User: The target is a SUF system NifU family Fe-S cluster assembly protein from Actinomycetes.

Target sequence: MQLESMYQEIILDHYKNPHGRGLREPFDAESFQVNPTCGDEVTLRVKVSADGVVEDVSYEGQGCSISQASTSVLTDLVVGHKVEEATSTMAAFTELMQGRGQVEPDEDVLDDGIAFAGVAKYPARVKCALLGWMAFKDALARTSKSNEVGA

Starting minibinder: DRELRELIDLFELFAAMLYGTEEPELRKEYKDEDGNYYFVFLVPVGGKVYANVYSSDNFLDSESKEFDSKEEAERFVEKLTAEKLYEKFVR

A model of the two together, with the target as the first chain:
Amino acid sequence: MQLESMYQEIILDHYKNPHGRGLREPFDAESFQVNPTCGDEVTLRVKVSADGVVEDVSYEGQGCSISQASTSVLTDLVVGHKVEEATSTMAAFTELMQGRGQVEPDEDVLDDGIAFAGVAKYPARVKCALLGWMAFKDALARTSKSNEVGA
Amino acid sequence: DRELRELIDLFELFAAMLYGTEEPELRKEYKDEDGNYYFVFLVPVGGKVYANVYSSDNFLDSESKEFDSKEEAERFVEKLTAEKLYEKFVR
């Protein structure tokens, strides 16, 4: 009960105090994503430095509380990090959400993102939790000619 | 009210997660003079029923009370007042 309450507090806090919300300029790429089941939407912008660092992420949208909270966590985890590291973080969060509650969360990698471990047991909420992350993945892919090459 | 719907949806999910069930029932909601919401869910688990109270003005400050039947839990919820809910979450 207490561990679950801590996770719920993290989610509620990100819902009430979203990090990174408010579309900003300048940006290098923008992505618009829609969850067709419920109509949740997000527009997300990314700026990447010349050195390959995720310099800024900003977003706006209409979504359930889970999609809003998850997108707030995303911005905390990726801003200030190299694209390669942000990509690894995305993979880790995706594995957590697609594991149906069986994947052990790694706080060292996901920080506040571990709060969504319980949400992974609810397939409809998995889509909500991933919406902003899919937008970030798409936006990031649009920022570089070499993103499809692997190096 | 979109915020109200989003909070109800979130706390319903939280109640389901807490007890491992998909069927929490929202039985009472209250908005105080300051705009804070309070929600009472009934959650059946293993032959018992739990009354769970969530408040938006204290980060996930919740109370639960165990009952032997849904009827007993419903009587408890019917006797709750806004003043009692406030006292549990202001303190």

Every structure here is predicted, and each outcome rests on a computed score for the interface rather than a measurement.

The binder's Leu13, in its first helix, lies against the target's Ile66, Tyr122 and Arg125. What does L13Y do?

Advisor: The predicted effect is negative, so the starting design stays as the parent, the best so far on which each substitution is made. The variant cannot be placed reliably on the target. Tyrosine's bulk together with its polar hydroxyl may be hard to fit into this partly hydrophobic patch.

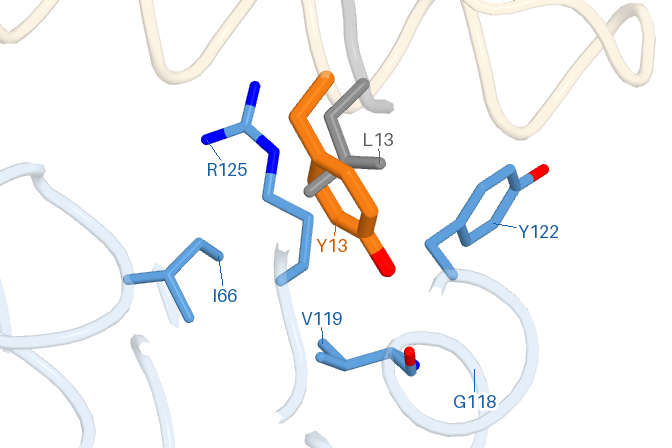
L13Y, with the old side chain in gray, the new one in orange, and the target's Ile66, Val119, Tyr122 and Arg125 in blue. Throughout, dashed lines are the polar contacts of just the one model drawn; the text goes by what most predictions agree on, which may be fewer bonds.

User: Further along that helix, the binder's Leu18 touches the target's Met1 and Glu4. How does L18N fare?

Advisor: This design is superior by the score and becomes the parent. Asn18 hydrogen-bonds to the target's Gln8, and the binder's Glu6 and Leu10 gain backbone hydrogen bonds with the target's Ser65. Some contacts go, including the salt bridge from binder Asp9 to target Arg125. A small amide probably suits these polar surroundings better than leucine.

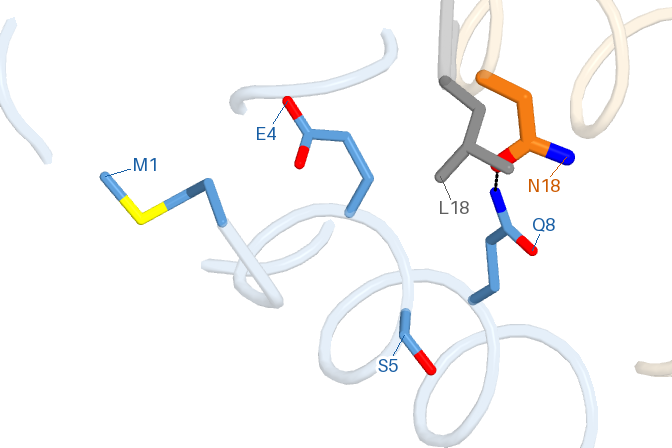
L18N beside the target's Met1, Glu4, Ser5 and Gln8.

User: In this parent, the binder's Leu13 contacts the target's Ile66, Val119 and Arg125. What about L13E?

Advisor: The predicted effect is strongly negative, with no dependable placement of the binder. Although Arg125 offers an opposite charge, the likely cost of burying a carboxylate against Ile66 and Val119 seems to dominate. Leucine stays.

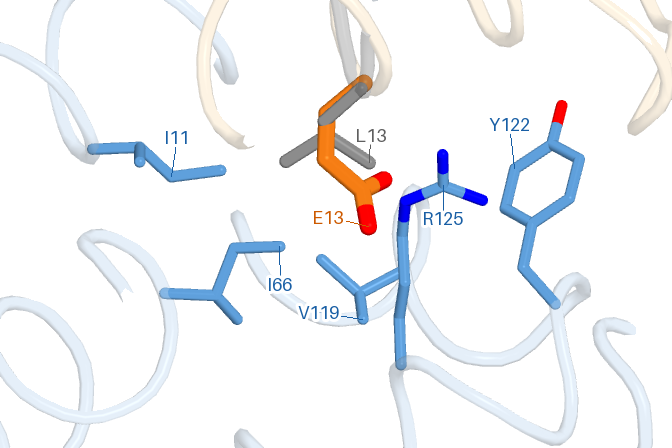
L13E laid onto the parent's pose, with the target's Ile66, Val119, Tyr122 and Arg125.

User: And L13F, replacing that same leucine next to the target's Ile66, Val119 and Arg125?

Advisor: The score is essentially unchanged, and the parent is kept. Phe13 preserves all three contacts and adds the target's Tyr122. The site apparently has room for a nonpolar ring, which points to the hydroxyl as tyrosine's problem, though that substitution is made on a different parent.

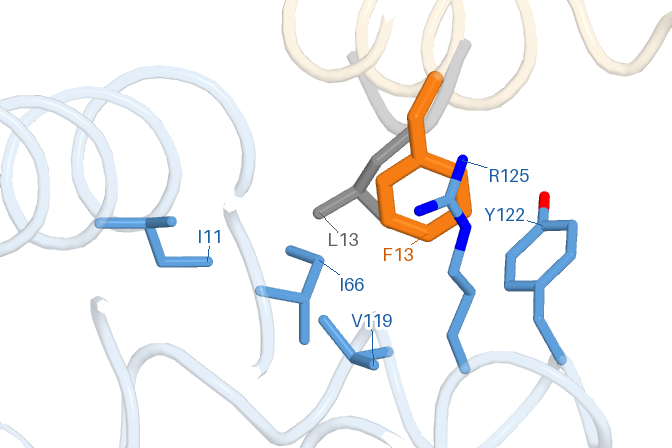
L13F among the target's Ile11, Ile66, Val119, Tyr122 and Arg125.

User: The binder's Ala16 rests against the target's Tyr122 and makes a backbone hydrogen bond with it. What happens with A16G?

Advisor: The predicted effect is neutral, so alanine remains. Gly16 only grazes Tyr122, while binder Asp9 regains its salt bridge with target Arg125. Alanine's small contact may contribute little, or the changes may offset each other.

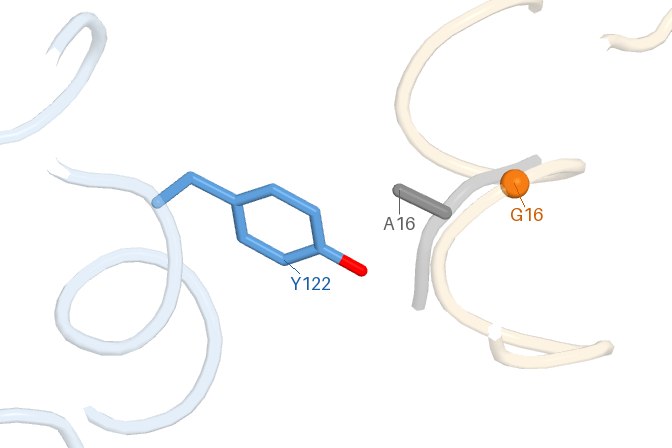
A16G next to the target's Tyr122.

User: Near the start of the helix, the binder's Arg5 just brushes the target's Cys38 and Asp40. Does R5M matter?

Advisor: It comes out about level with the parent and is not carried forward. Met5 makes no consistent contact with the target, and the binder shifts, trading its backbone hydrogen bonds to Ser65 for contacts with the target's Leu12 and Arg125. The arginine's charge seems to count for little at this edge.

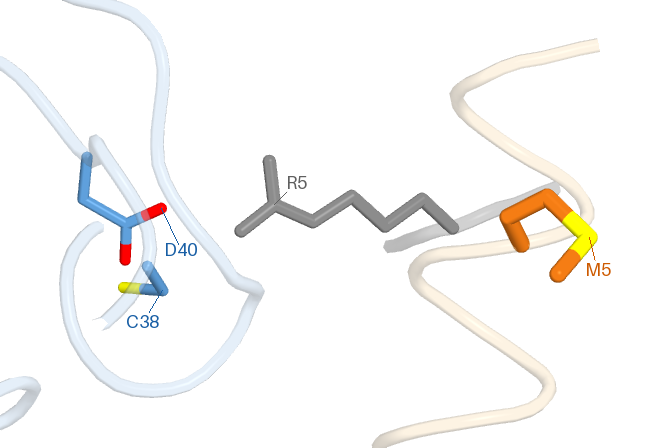
R5M with the target's Cys38 and Asp40.

User: The binder's Leu10 leans on the target's Tyr15 and has a backbone hydrogen bond with Ser65. What is predicted for L10V?

Advisor: By the score it is far inferior, and the parent stands. No trustworthy arrangement of the complex emerges. Valine is shorter, branches close to the backbone and is less favorable in a helix, so it may both leave a gap and disturb the segment that meets Ser65.

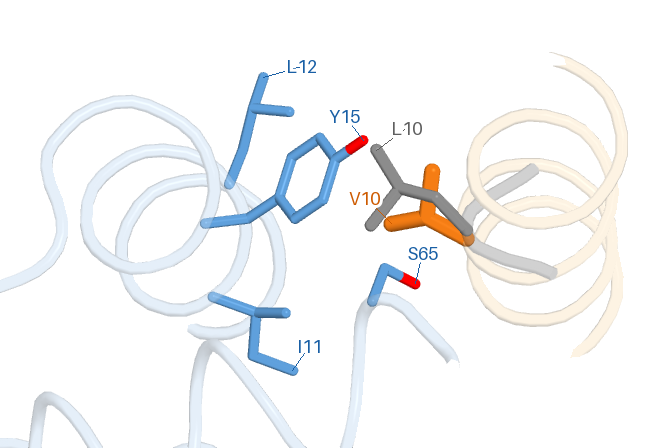
L10V with the target's Ile11, Leu12, Tyr15 and Ser65.

User: Next door, the binder's Asp9 has only glancing contact with the target's Cys64, Ser65 and Ile66. How about D9L?

Advisor: The predicted effect is sharply negative, so aspartate is retained. The variant's position on the target is uncertain, and the parent's light contacts do not explain so large a drop. Aspartate does pair with the target's Arg125 in several related models, so its charge may matter.

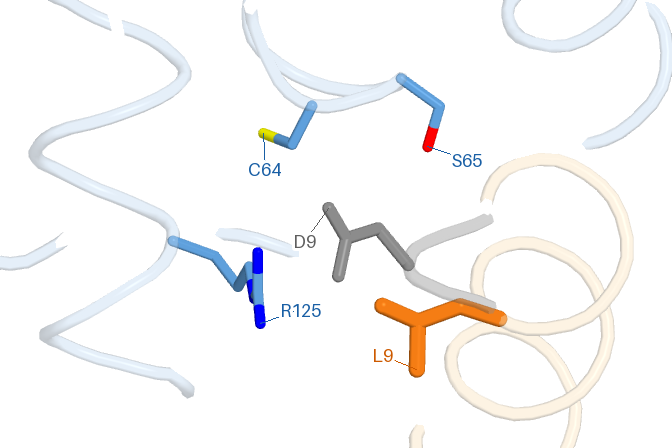
D9L near the target's Cys64, Ser65 and Arg125.

User: In a binder loop, Leu60 touches the target's Gln8, Glu9 and Leu12. What does L60N bring?

Advisor: There is no appreciable difference in the score, and Leu60 stays. Asn60 gives up that packing for a hydrogen bond to the target's Glu9. This spot is evidently mixed enough in character to accept either kind of interaction.

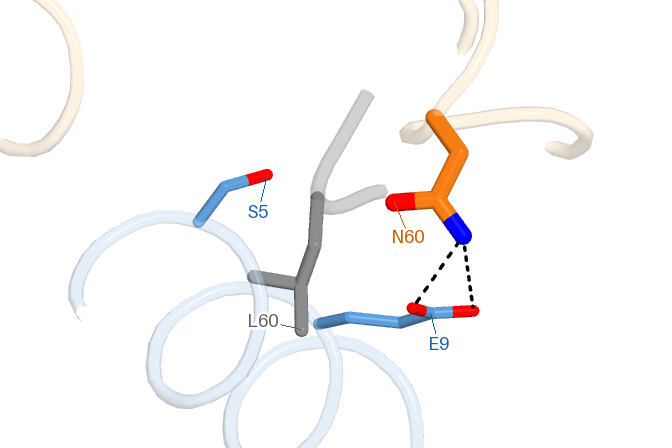
L60N with the target's Ser5 and Glu9, the old binder laid onto the new pose.

User: Back at the binder's Leu13, against the target's Ile66, Val119 and Arg125, how does L13Q compare?

Advisor: It is inferior by the score and is set aside. Gln13 hydrogen-bonds to Arg125 and lies along it and Tyr122, but no longer packs with Ile66 or Val119. The new bond probably cannot repay the lost hydrophobic contact, which fits phenylalanine being the only replacement here that matches leucine.

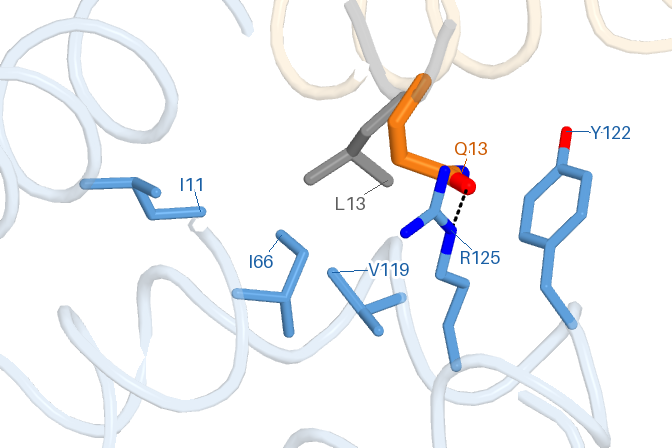
L13Q with the target's Ile66, Val119, Tyr122 and Arg125.

User: What if the binder's Asp9, which skims the target's Cys64, Ser65 and Ile66, is changed by D9T?

Advisor: Here the predicted effect is negative, leaving the parent in place. Thr9 makes only faint contact with the target's Arg125, and binder Leu10 loses its hold on the target's Tyr15 and Ser65. Both replacements at position 9 remove a negative charge near Arg125, a plausible shared cause, with polar threonine costing less than leucine.

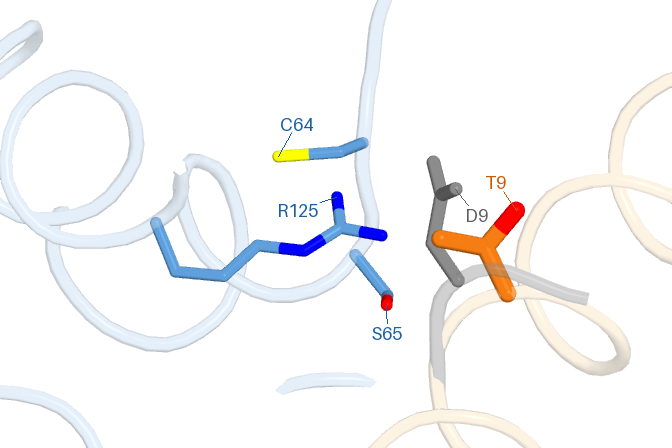
D9T near the target's Cys64, Ser65 and Arg125.

User: The binder's Ala16 still has its packing and backbone hydrogen bond with the target's Tyr122. What comes of A16M?

Advisor: The predicted effect is positive, and this design is the new parent, carrying L18N and A16M. Met16 keeps both interactions with Tyr122, while the binder's Glu12 and Leu13 lose packing with the target's Arg125. The contacts alone do not explain the gain. A long, flexible side chain may cover more of the aromatic ring than either alanine or glycine can.

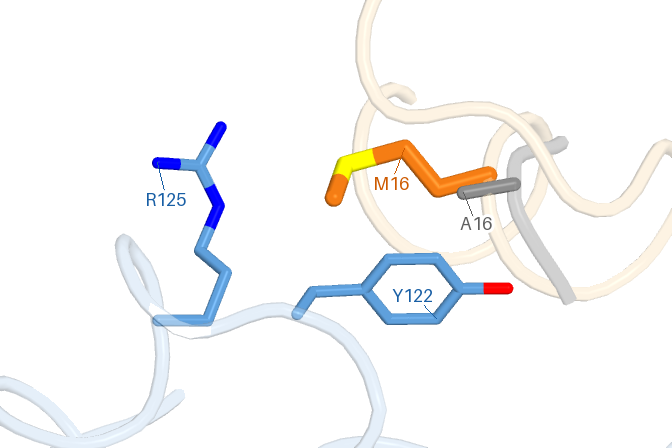
A16M with the target's Tyr122 and Arg125.

User: The binder's Met17 sits against the target's Tyr7, Gln8 and Gly118. How does M17I turn out?

Advisor: The design is inferior to its parent by the score, so methionine stays. Ile17 contacts the target's Gly118, Val119 and Tyr122 but loses Tyr7 and Gln8, and binder Glu6 loses its backbone hydrogen bond with target Ser65. The shorter, branched side chain probably lacks the reach to span this site.

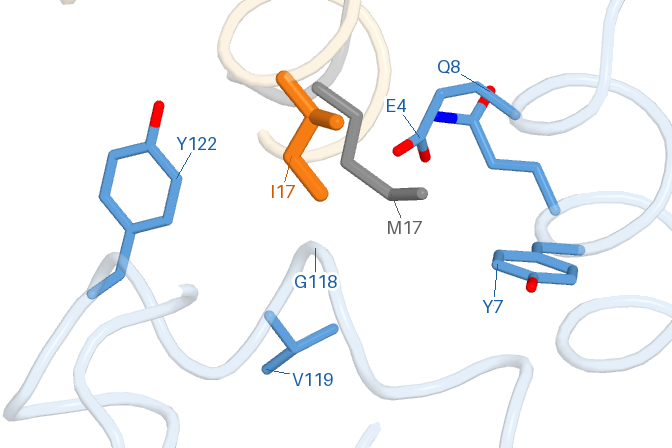
M17I with the target's Tyr7, Gln8, Gly118, Val119 and Tyr122.

User: The binder's Asn18 hydrogen-bonds to the target's Gln8. What is the result of N18E?

Advisor: Its predicted effect is negative, and asparagine is kept. Glu18 loses the hydrogen bond and hardly meets Gln8. It may be too long for that geometry, and the target's nearby Glu4 could repel it. With leucine also scoring below asparagine, the site seems to favor a short, neutral polar group.

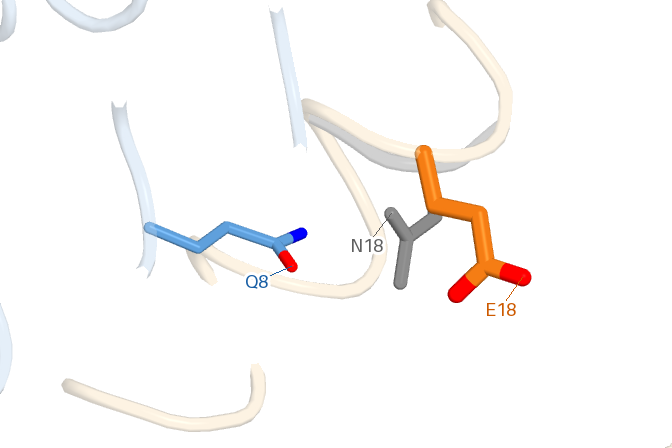
N18E beside the target's Gln8.

User: In the binder's loop, Phe59 contacts the target's Leu12. What does F59P do?

Advisor: This one is superior by the score and takes over as the parent. Pro59 still touches Leu12, and binder Leu10 loses its contact with target Tyr15, so the contacts offer no clear explanation. Proline restricts the backbone and may steady the loop while supplying enough nonpolar surface for Leu12.

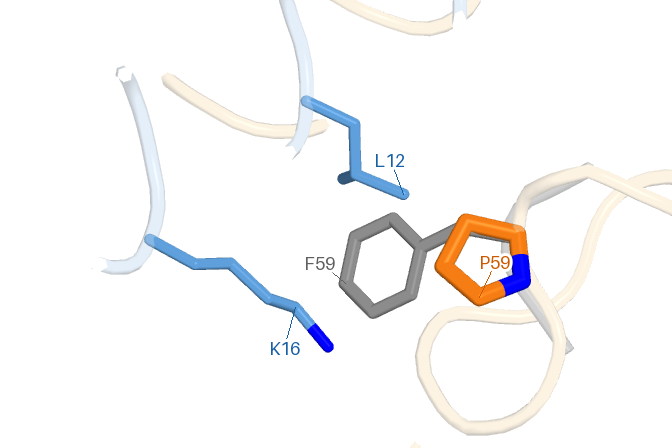
F59P with the target's Leu12 and Lys16.

User: Which design is best overall, and what does this target want from a binder?

Advisor: The best carries L18N, A16M and F59P. It is far superior to the starting design by the score, and its interface is predicted with confidence.

Final sequence: DRELRELIDLFELFAMMNYGTEEPELRKEYKDEDGNYYFVFLVPVGGKVYANVYSSDNPLDSESKEFDSKEEAERFVEKLTAEKLYEKFVR

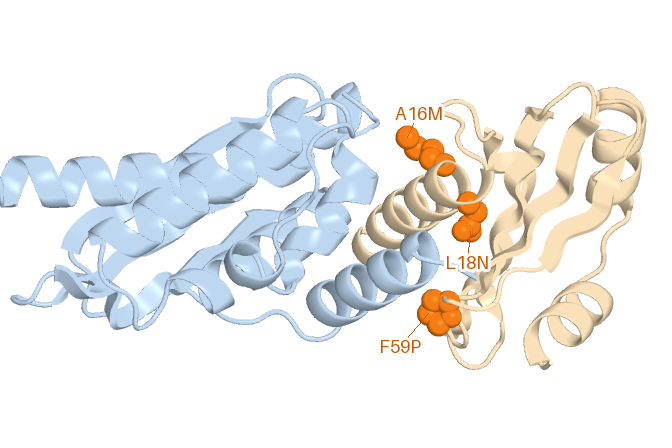
The whole final complex, with the target in pale blue, the binder in pale orange and the side chains that differ from the start as orange spheres.

The predictions favor a binder helix with a hydrophobic center and polar flanks. Binder position 13 needs a nonpolar side chain, leucine or phenylalanine, against the target's Ile66 and Val119. Leucine is preferred to valine at 10, beside the target's Ser65. Methionine suits both 16, over the target's Tyr122 and Arg125, and 17, reaching its Glu4, Tyr7 and Gln8.

On the flanks, the models favor asparagine at 18 to hydrogen-bond with the target's Gln8, and aspartate at 9. The binder's Glu6 bonds with the target's Tyr15, Ser65 and Gln68, its Glu12 pairs with Arg125, and its Phe14 lies against Gln8, though none of these three is tested by substitution. In the loop, proline is favored at 59 against the target's Leu12, while position 60 tolerates leucine or asparagine.

The predictions argue against polar or charged groups at 13, the beta-branched replacements at 10 and 17, leucine or threonine at 9, and glutamate at 18.